Student: The target is a DUF3833 family protein from Nitrosococcus: MSMRHTFLFESAVWEAAGTFFDATGHALQLEGETRVTHTTRGWRNEGRMRVLSEPPLVIENRYDIIPFAPGRDTTSWVSVNPVLGKLSGRFVLVGEMILSLFESEKGEHKGMEVLVKQNDESYLGRGALLARGGKVSSWSITLKRQREV

The starting nanobody is: EVQLVESGGGLVQPGGSLRLSCAASRFFFSLLAMYWVRQAPGKGLEWVSEIWPNGGDTKYPDSVKGRFTISRDNAKNTLYLQMNSLRPEDTAVYYCAAKGIISLGTFSYVSPKYRGQGTLVTVSS

Predicted starting complex, target first:
Amino acid sequence: MSMRHTFLFESAVWEAAGTFFDATGHALQLEGETRVTHTTRGWRNEGRMRVLSEPPLVIENRYDIIPFAPGRDTTSWVSVNPVLGKLSGRFVLVGEMILSLFESEKGEHKGMEVLVKQNDESYLGRGALLARGGKVSSWSITLKRQREV
Amino acid sequence: EVQLVESGGGLVQPGGSLRLSCAASRFFFSLLAMYWVRQAPGKGLEWVSEIWPNGGDTKYPDSVKGRFTISRDNAKNTLYLQMNSLRPEDTAVYYCAAKGIISLGTFSYVSPKYRGQGTLVTVSS
Repeated sequence: MSMRHTFLFESAVWEAAGTFFDATGHALQLEGETRVTHTTRGWRNEGRMRVLSEPPLVIENRYDIIPFAPGRDTTSWVSVNPVLGKLSGRFVLVGEMILSLFESEKGEHKGMEVLVKQNDESYLGRGALLARGGKVSSWSITLKRQREV
Repeated sequence: EVQLVESGGGLVQPGGSLRLSCAASRFFFSLLAMYWVRQAPGKGLEWVSEIWPNGGDTKYPDSVKGRFTISRDNAKNTLYLQMNSLRPEDTAVYYCAAKGIISLGTFSYVSPKYRGQGTLVTVSS
């Protein structure tokens, strides 16, 4: 009865929806999608979401992920972010959870996200980004796997 | 269609002080990093200060550190620059600017470059 994960581990598109909280805790809705792709060079997660401010703000990401080796429960990822620069992180599997811990190149920004599997097609995510001055942002999201083509 | 409008410039003697303001309209101000940049006569743009959305993360170049203070009031969508101990070399047009926002995990805002029209500061006897 080992916990099997689907997010990251399978190529798929996931709808994202939830709440973004700014540094003061003010809440904004967000919606979008992210795509996990497996290639011979590794795994990639690319996403685009709208933060529903006025006007709406579009945010984007891209991770390059080293696949988990057989029998291993950790791996590394990198992302290049036009605001935060190079981010380096790790995924850690803990039962139904995928933990992600990351920081910017000089350690000025650090973050954490927990993705909790609900079923093969759904995860709940929660996380925060911190800097020297305190919280920068936090979020609570649902990922739902899109039915295929 | 983000608008940034600077004010507070003027003529001041060396050693004097000025406070610049930048009002933002139609703007998700509390989600953006904000900057002051300046352009002295015949020179390129020089960044002067940076403040993050949380208001507690600020940066200054050595040329202004200790003399200039950036701050923001997210409730009023307003950015400030307090300039003390002004010197003739601080004479410039000062612009406020906005740059891409803090992320959700690795998601980030990819900002268009927004810059106001500027306000002139002249430091002269």

Tutor: Every structure here, and every gain, loss or lack of effect, is a computed estimate rather than a measurement.

Student: Numbering straight along each chain, what does F107V in the binder's CDR3 do?

Tutor: It is a poorer predicted binder than the start, which remains the incumbent. An aromatic ring gives way to a small branched side chain, but neither design has a reliable placement on the target, so no particular contact can be blamed.

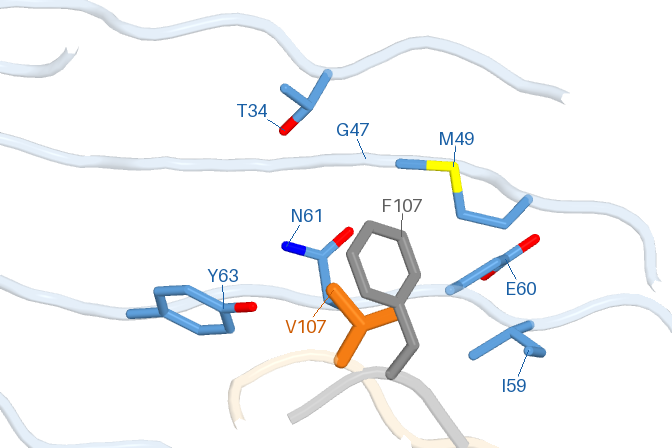
F107V with the old side chain in gray, the new one in orange, and target residues including M49, I59 and N61 in blue. Here and below, any dashes link polar atoms that lie close in one sampled model; some don't hold up in repeat predictions, and the text doesn't count them.

Student: What about F107S at the same position?

Tutor: Predicted affinity decreases. Serine replaces a broad hydrophobic surface with a small hydroxyl group, though with both complexes uncertain, contacts cannot explain the loss.

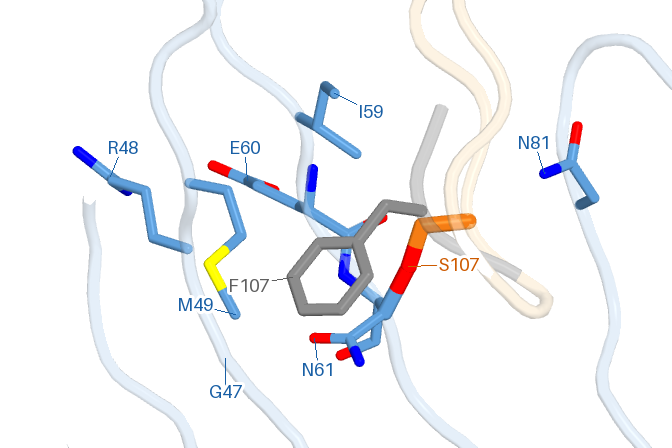
F107S with target residues including G47, M49, I59 and N61.

Student: And S30V, in CDR1?

Tutor: That variant is less likely to bind than the start, by the model. Valine lacks serine's hydrogen-bonding hydroxyl, but the binding geometry is too uncertain to say whether that is the cause.

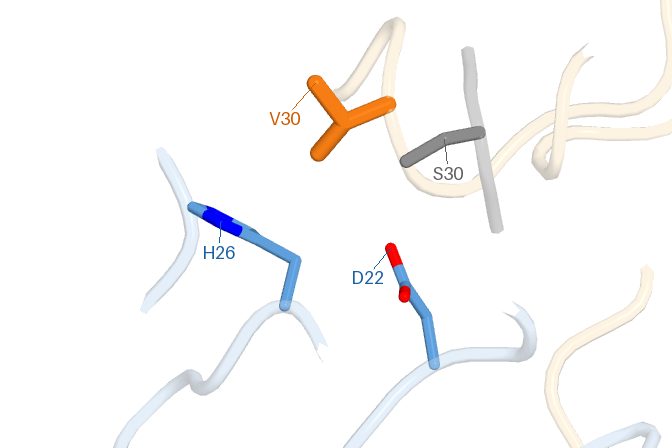
S30V with target residues D22 and H26.

Student: How does F107N fare?

Tutor: It is predicted to bind more weakly, again without a trustworthy complex. Valine, serine and asparagine all fall short of phenylalanine, which suggests that its size or aromatic character matters.

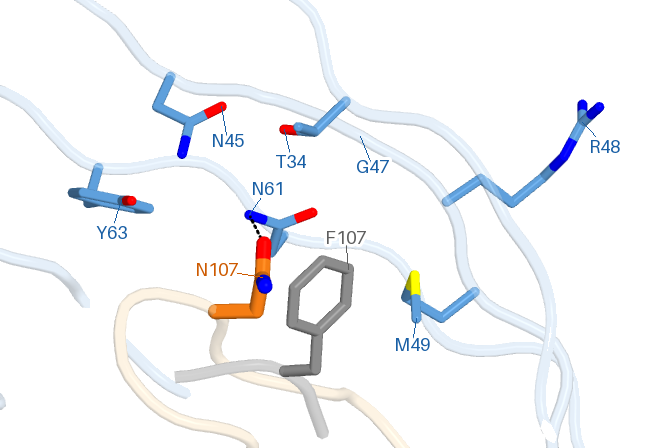
F107N with target residues including G47, M49, N61 and Y63.

Student: What happens with G105V in CDR3?

Tutor: Predicted affinity decreases relative to the start. Valine adds bulk and restricts the backbone, so the loop may need glycine's compactness or freedom. There are no dependable contacts to check that against.

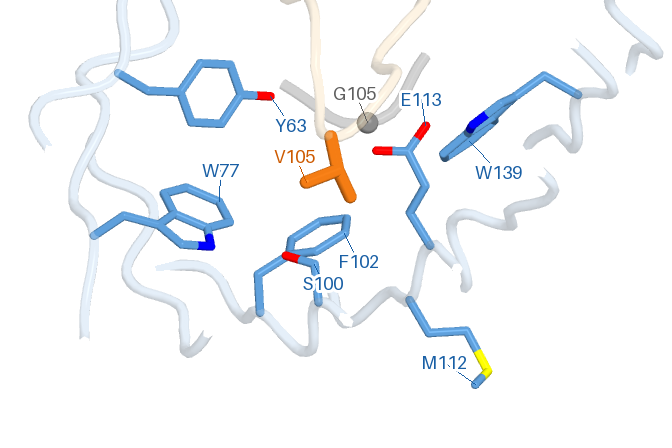
G105V with target residues including Y63, W77, F102 and W139.

Student: And its neighbor, with L104T?

Tutor: This is a poorer predicted binder, so the start is still the incumbent. Threonine is shorter and more polar than leucine, but the model settles on no clear arrangement for either design, leaving the reason open.

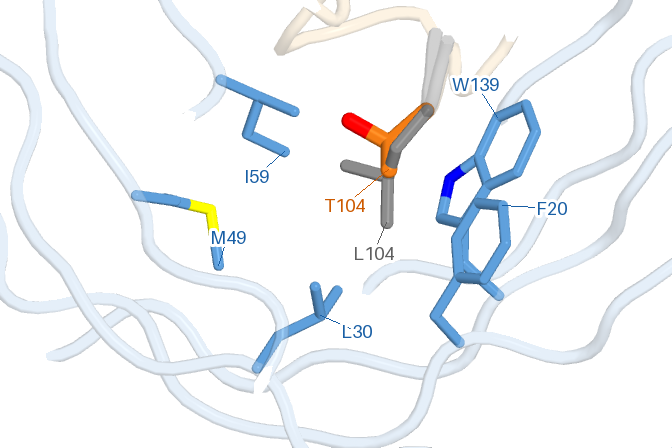
L104T with target residues including F20, M49, I59 and W139.

Student: What does F28S do in CDR1?

Tutor: It is predicted to bind far more tightly and becomes the incumbent. Where the start has no reliable placement, S28 now makes a backbone-to-backbone hydrogen bond with target E54, and its hydroxyl also bonds to the E54 backbone. A small polar residue probably lets CDR1 approach this target loop, whereas phenylalanine is bulky and has no hydroxyl to offer.

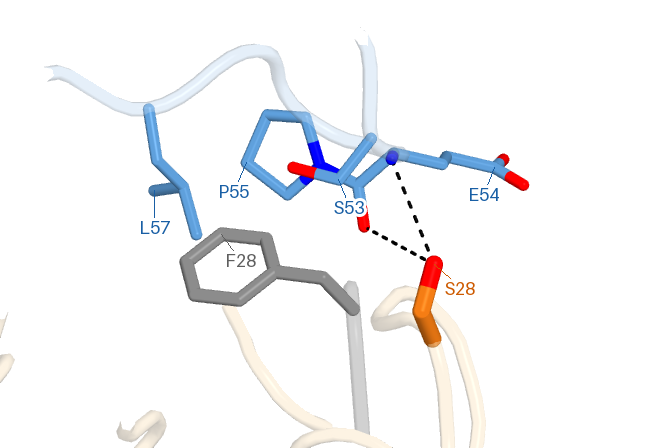
F28S with target residues S53, E54, P55 and L57.

Student: With F28S carried forward, what is the effect of Y109I in CDR3?

Tutor: Predicted affinity decreases sharply. In the incumbent, Y109 lies against the target strand residues L57, V58 and I59. With isoleucine, the model can no longer place the binder with confidence. A flat ring may cover that stretch of strand in a way a shorter, branched side chain cannot.

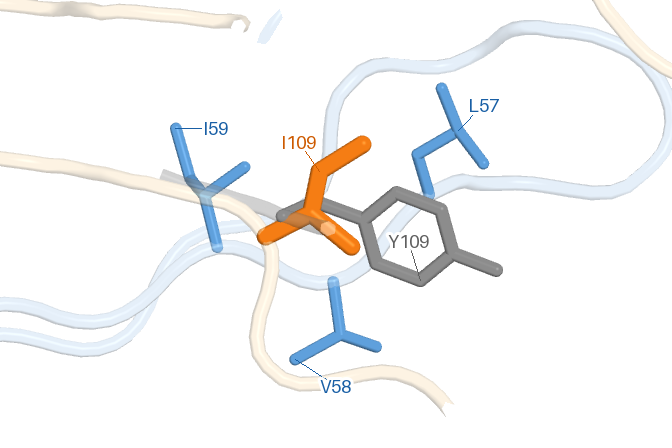
Y109I with target residues L57, V58 and I59.

Student: How about L31V in CDR1?

Tutor: The variant is predicted to bind much more weakly than the incumbent. Binder L31 rests against target F20 and L28, while valine only grazes those two and L57. Both side chains are hydrophobic, so the likely problem is reach, as valine is one carbon shorter.

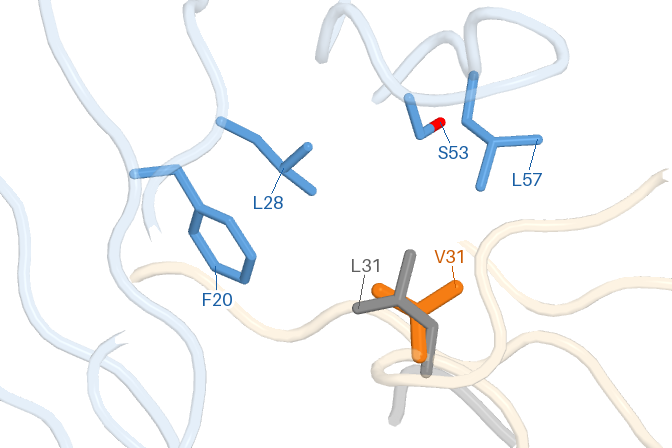
L31V with target residues F20, L28, S53 and L57.

Student: Back in CDR3, what does Y109L give?

Tutor: A far poorer predicted binder. Tyrosine's packing along target L57, V58 and I59 again gives way to an uncertain complex. Leucine branches differently from isoleucine yet also loses heavily, which suggests that hydrophobicity alone cannot stand in for tyrosine's size and shape.

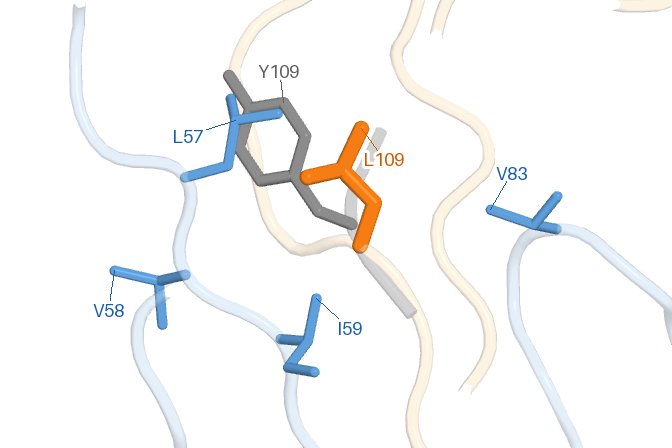
Y109L with target residues L57, V58, I59 and V83.

Student: And F27G in CDR1?

Tutor: By the model, it is much less likely to bind. The ring of binder F27 sits against target P55 and L57, whereas glycine merely brushes E54. Aromatic rings pack well against proline, so losing that surface plausibly accounts for the drop, and glycine may also loosen the loop.

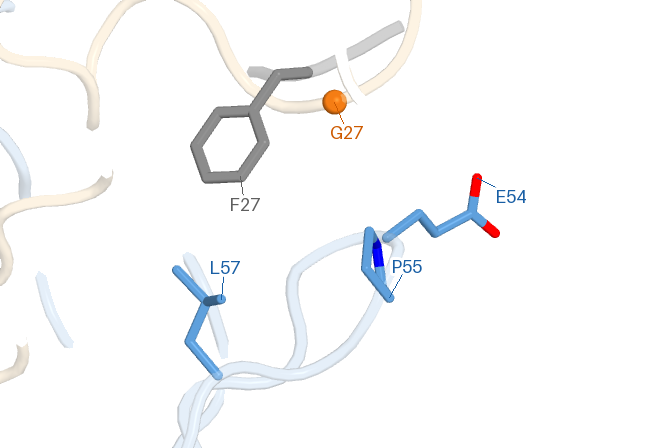
F27G with target residues E54, P55 and L57.

Student: What comes of S103I in CDR3?

Tutor: Predicted affinity increases, and the change joins F28S in the incumbent. Binder S103 makes a hydrogen bond from its backbone to target S137. Isoleucine keeps that bond and adds packing against target V83, L84, L129 and V136, a hydrophobic patch that probably suits it better than it suits a hydroxyl. Nearby, target V83 loses its contact with binder I101 and gains one with binder V110.

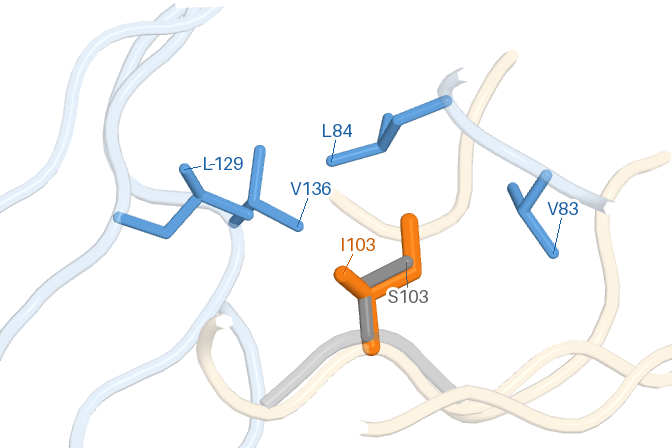
S103I with target residues V83, L84, L129 and V136.

Student: On that background, what about L104A?

Tutor: It is predicted to bind far more weakly. Binder L104 nestles against target F20, I59 and W139, while alanine contacts F102 instead. Binder I103 also loses its packing with target V136, and binder T106 with target S79. Shortening the side chain seems to leave a hydrophobic site underfilled and disturb its neighbors. A need for nonpolar bulk would fit L104T too.

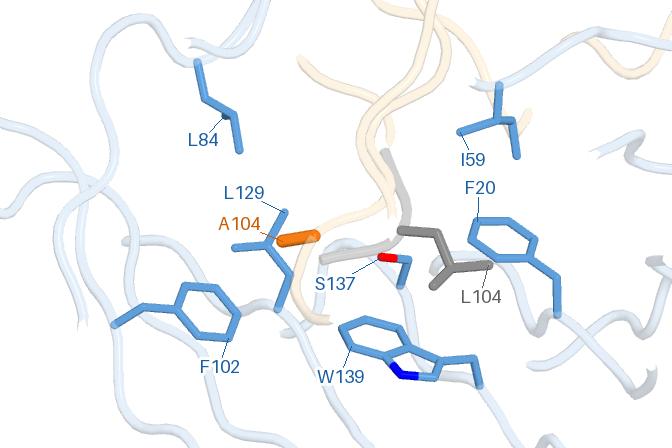
L104A with target residues including F20, I59, F102 and W139.

Student: How does G100V, near the start of CDR3, compare with the incumbent?

Tutor: It is a better predicted binder and is kept alongside F28S and S103I. Glycine has no consistent target contact, and valine makes only a glancing one with target L57, while W52 in the binder's CDR2 gains packing against target L84. The direct contact hardly explains the gain. Valine may help by steadying the base of CDR3.

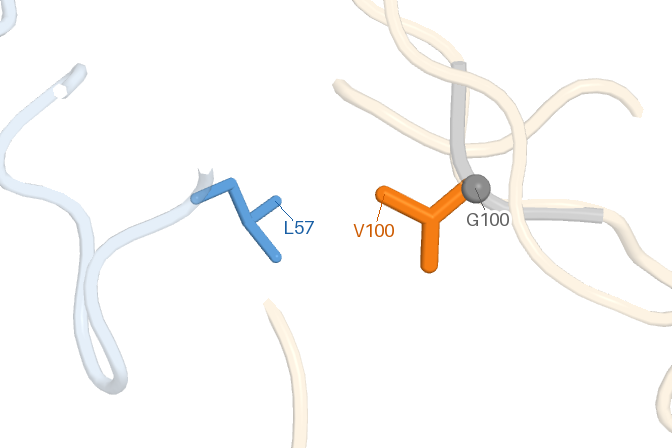
G100V with target residue L57.

Student: What does S108I do in CDR3?

Tutor: Predicted affinity decreases greatly, so the incumbent stands. Binder S108 pairs its backbone with that of target E60, hydrogen-bonds through its side chain to N81, and fits against P82 and V83. With isoleucine, the binder's placement becomes uncertain. The hydroxyl is gone, and the added bulk may crowd the backbone pairing.

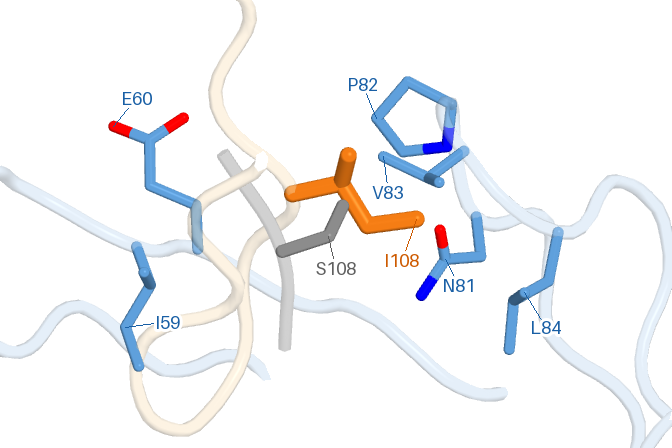
S108I laid onto the earlier design's pose, with target residues including E60, N81, P82 and V83.

Student: Which design ranks highest overall?

Tutor: The one carrying F28S+G100V+S103I. It is predicted to bind far more tightly than the start, and its interface is modelled with confidence. Its sequence is: EVQLVESGGGLVQPGGSLRLSCAASRFSFSLLAMYWVRQAPGKGLEWVSEIWPNGGDTKYPDSVKGRFTISRDNAKNTLYLQMNSLRPEDTAVYYCAAKVIIILGTFSYVSPKYRGQGTLVTVSS

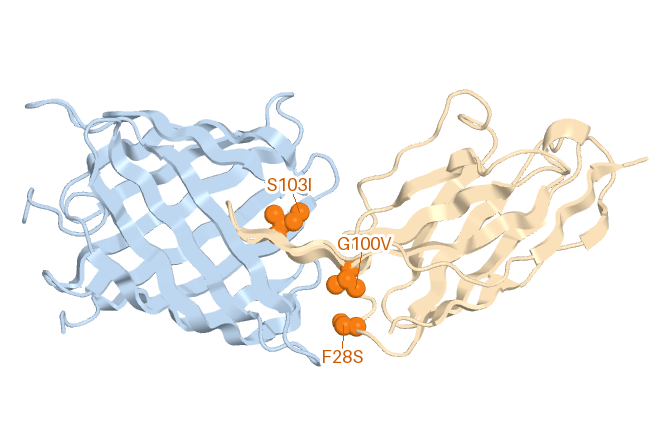
The whole final complex, with the target in pale blue, the binder in pale orange, and the side chains that differ from the start as orange spheres.

Student: So what does this target want from a binder?

Tutor: The predictions favor a CDR3 that lays large hydrophobic side chains across the target's strands. Binder I103 covers target V83, L84, L129 and V136, and binder L104 meets target F20, M49, I59 and W139. Aromatic residues are preferred at binder 107, against target G47, M49 and I59 through N61, and at binder 109, which in this design packs against target L57. Bulk is not favored everywhere, though. Binder 108 does better as a serine bonded to target E60 and N81, and valine is preferred to glycine at binder 100 but not at 105.

In CDR1, the predictions favor a ring at 27 against target P55, a small polar serine at 28, and leucine's reach at 31. They also favor serine at 30, which hydrogen-bonds to target D22 in the final model.

Other binder positions contribute contacts, although no variant tests them. I102 adds hydrophobic packing, and T106 hydrogen-bonds to target N61 and N81. In CDR2, W52 rests against target L84, H109 and V136, while binder N54 and D57 bond to the backbone of target G134 and G133, respectively.

The changes to avoid, by these predictions, are shrinking the binder's hydrophobic residues at 27, 31, 104 and 107, trading its Y109 for an aliphatic side chain, and putting larger nonpolar groups at 28, 30, 105 or 108.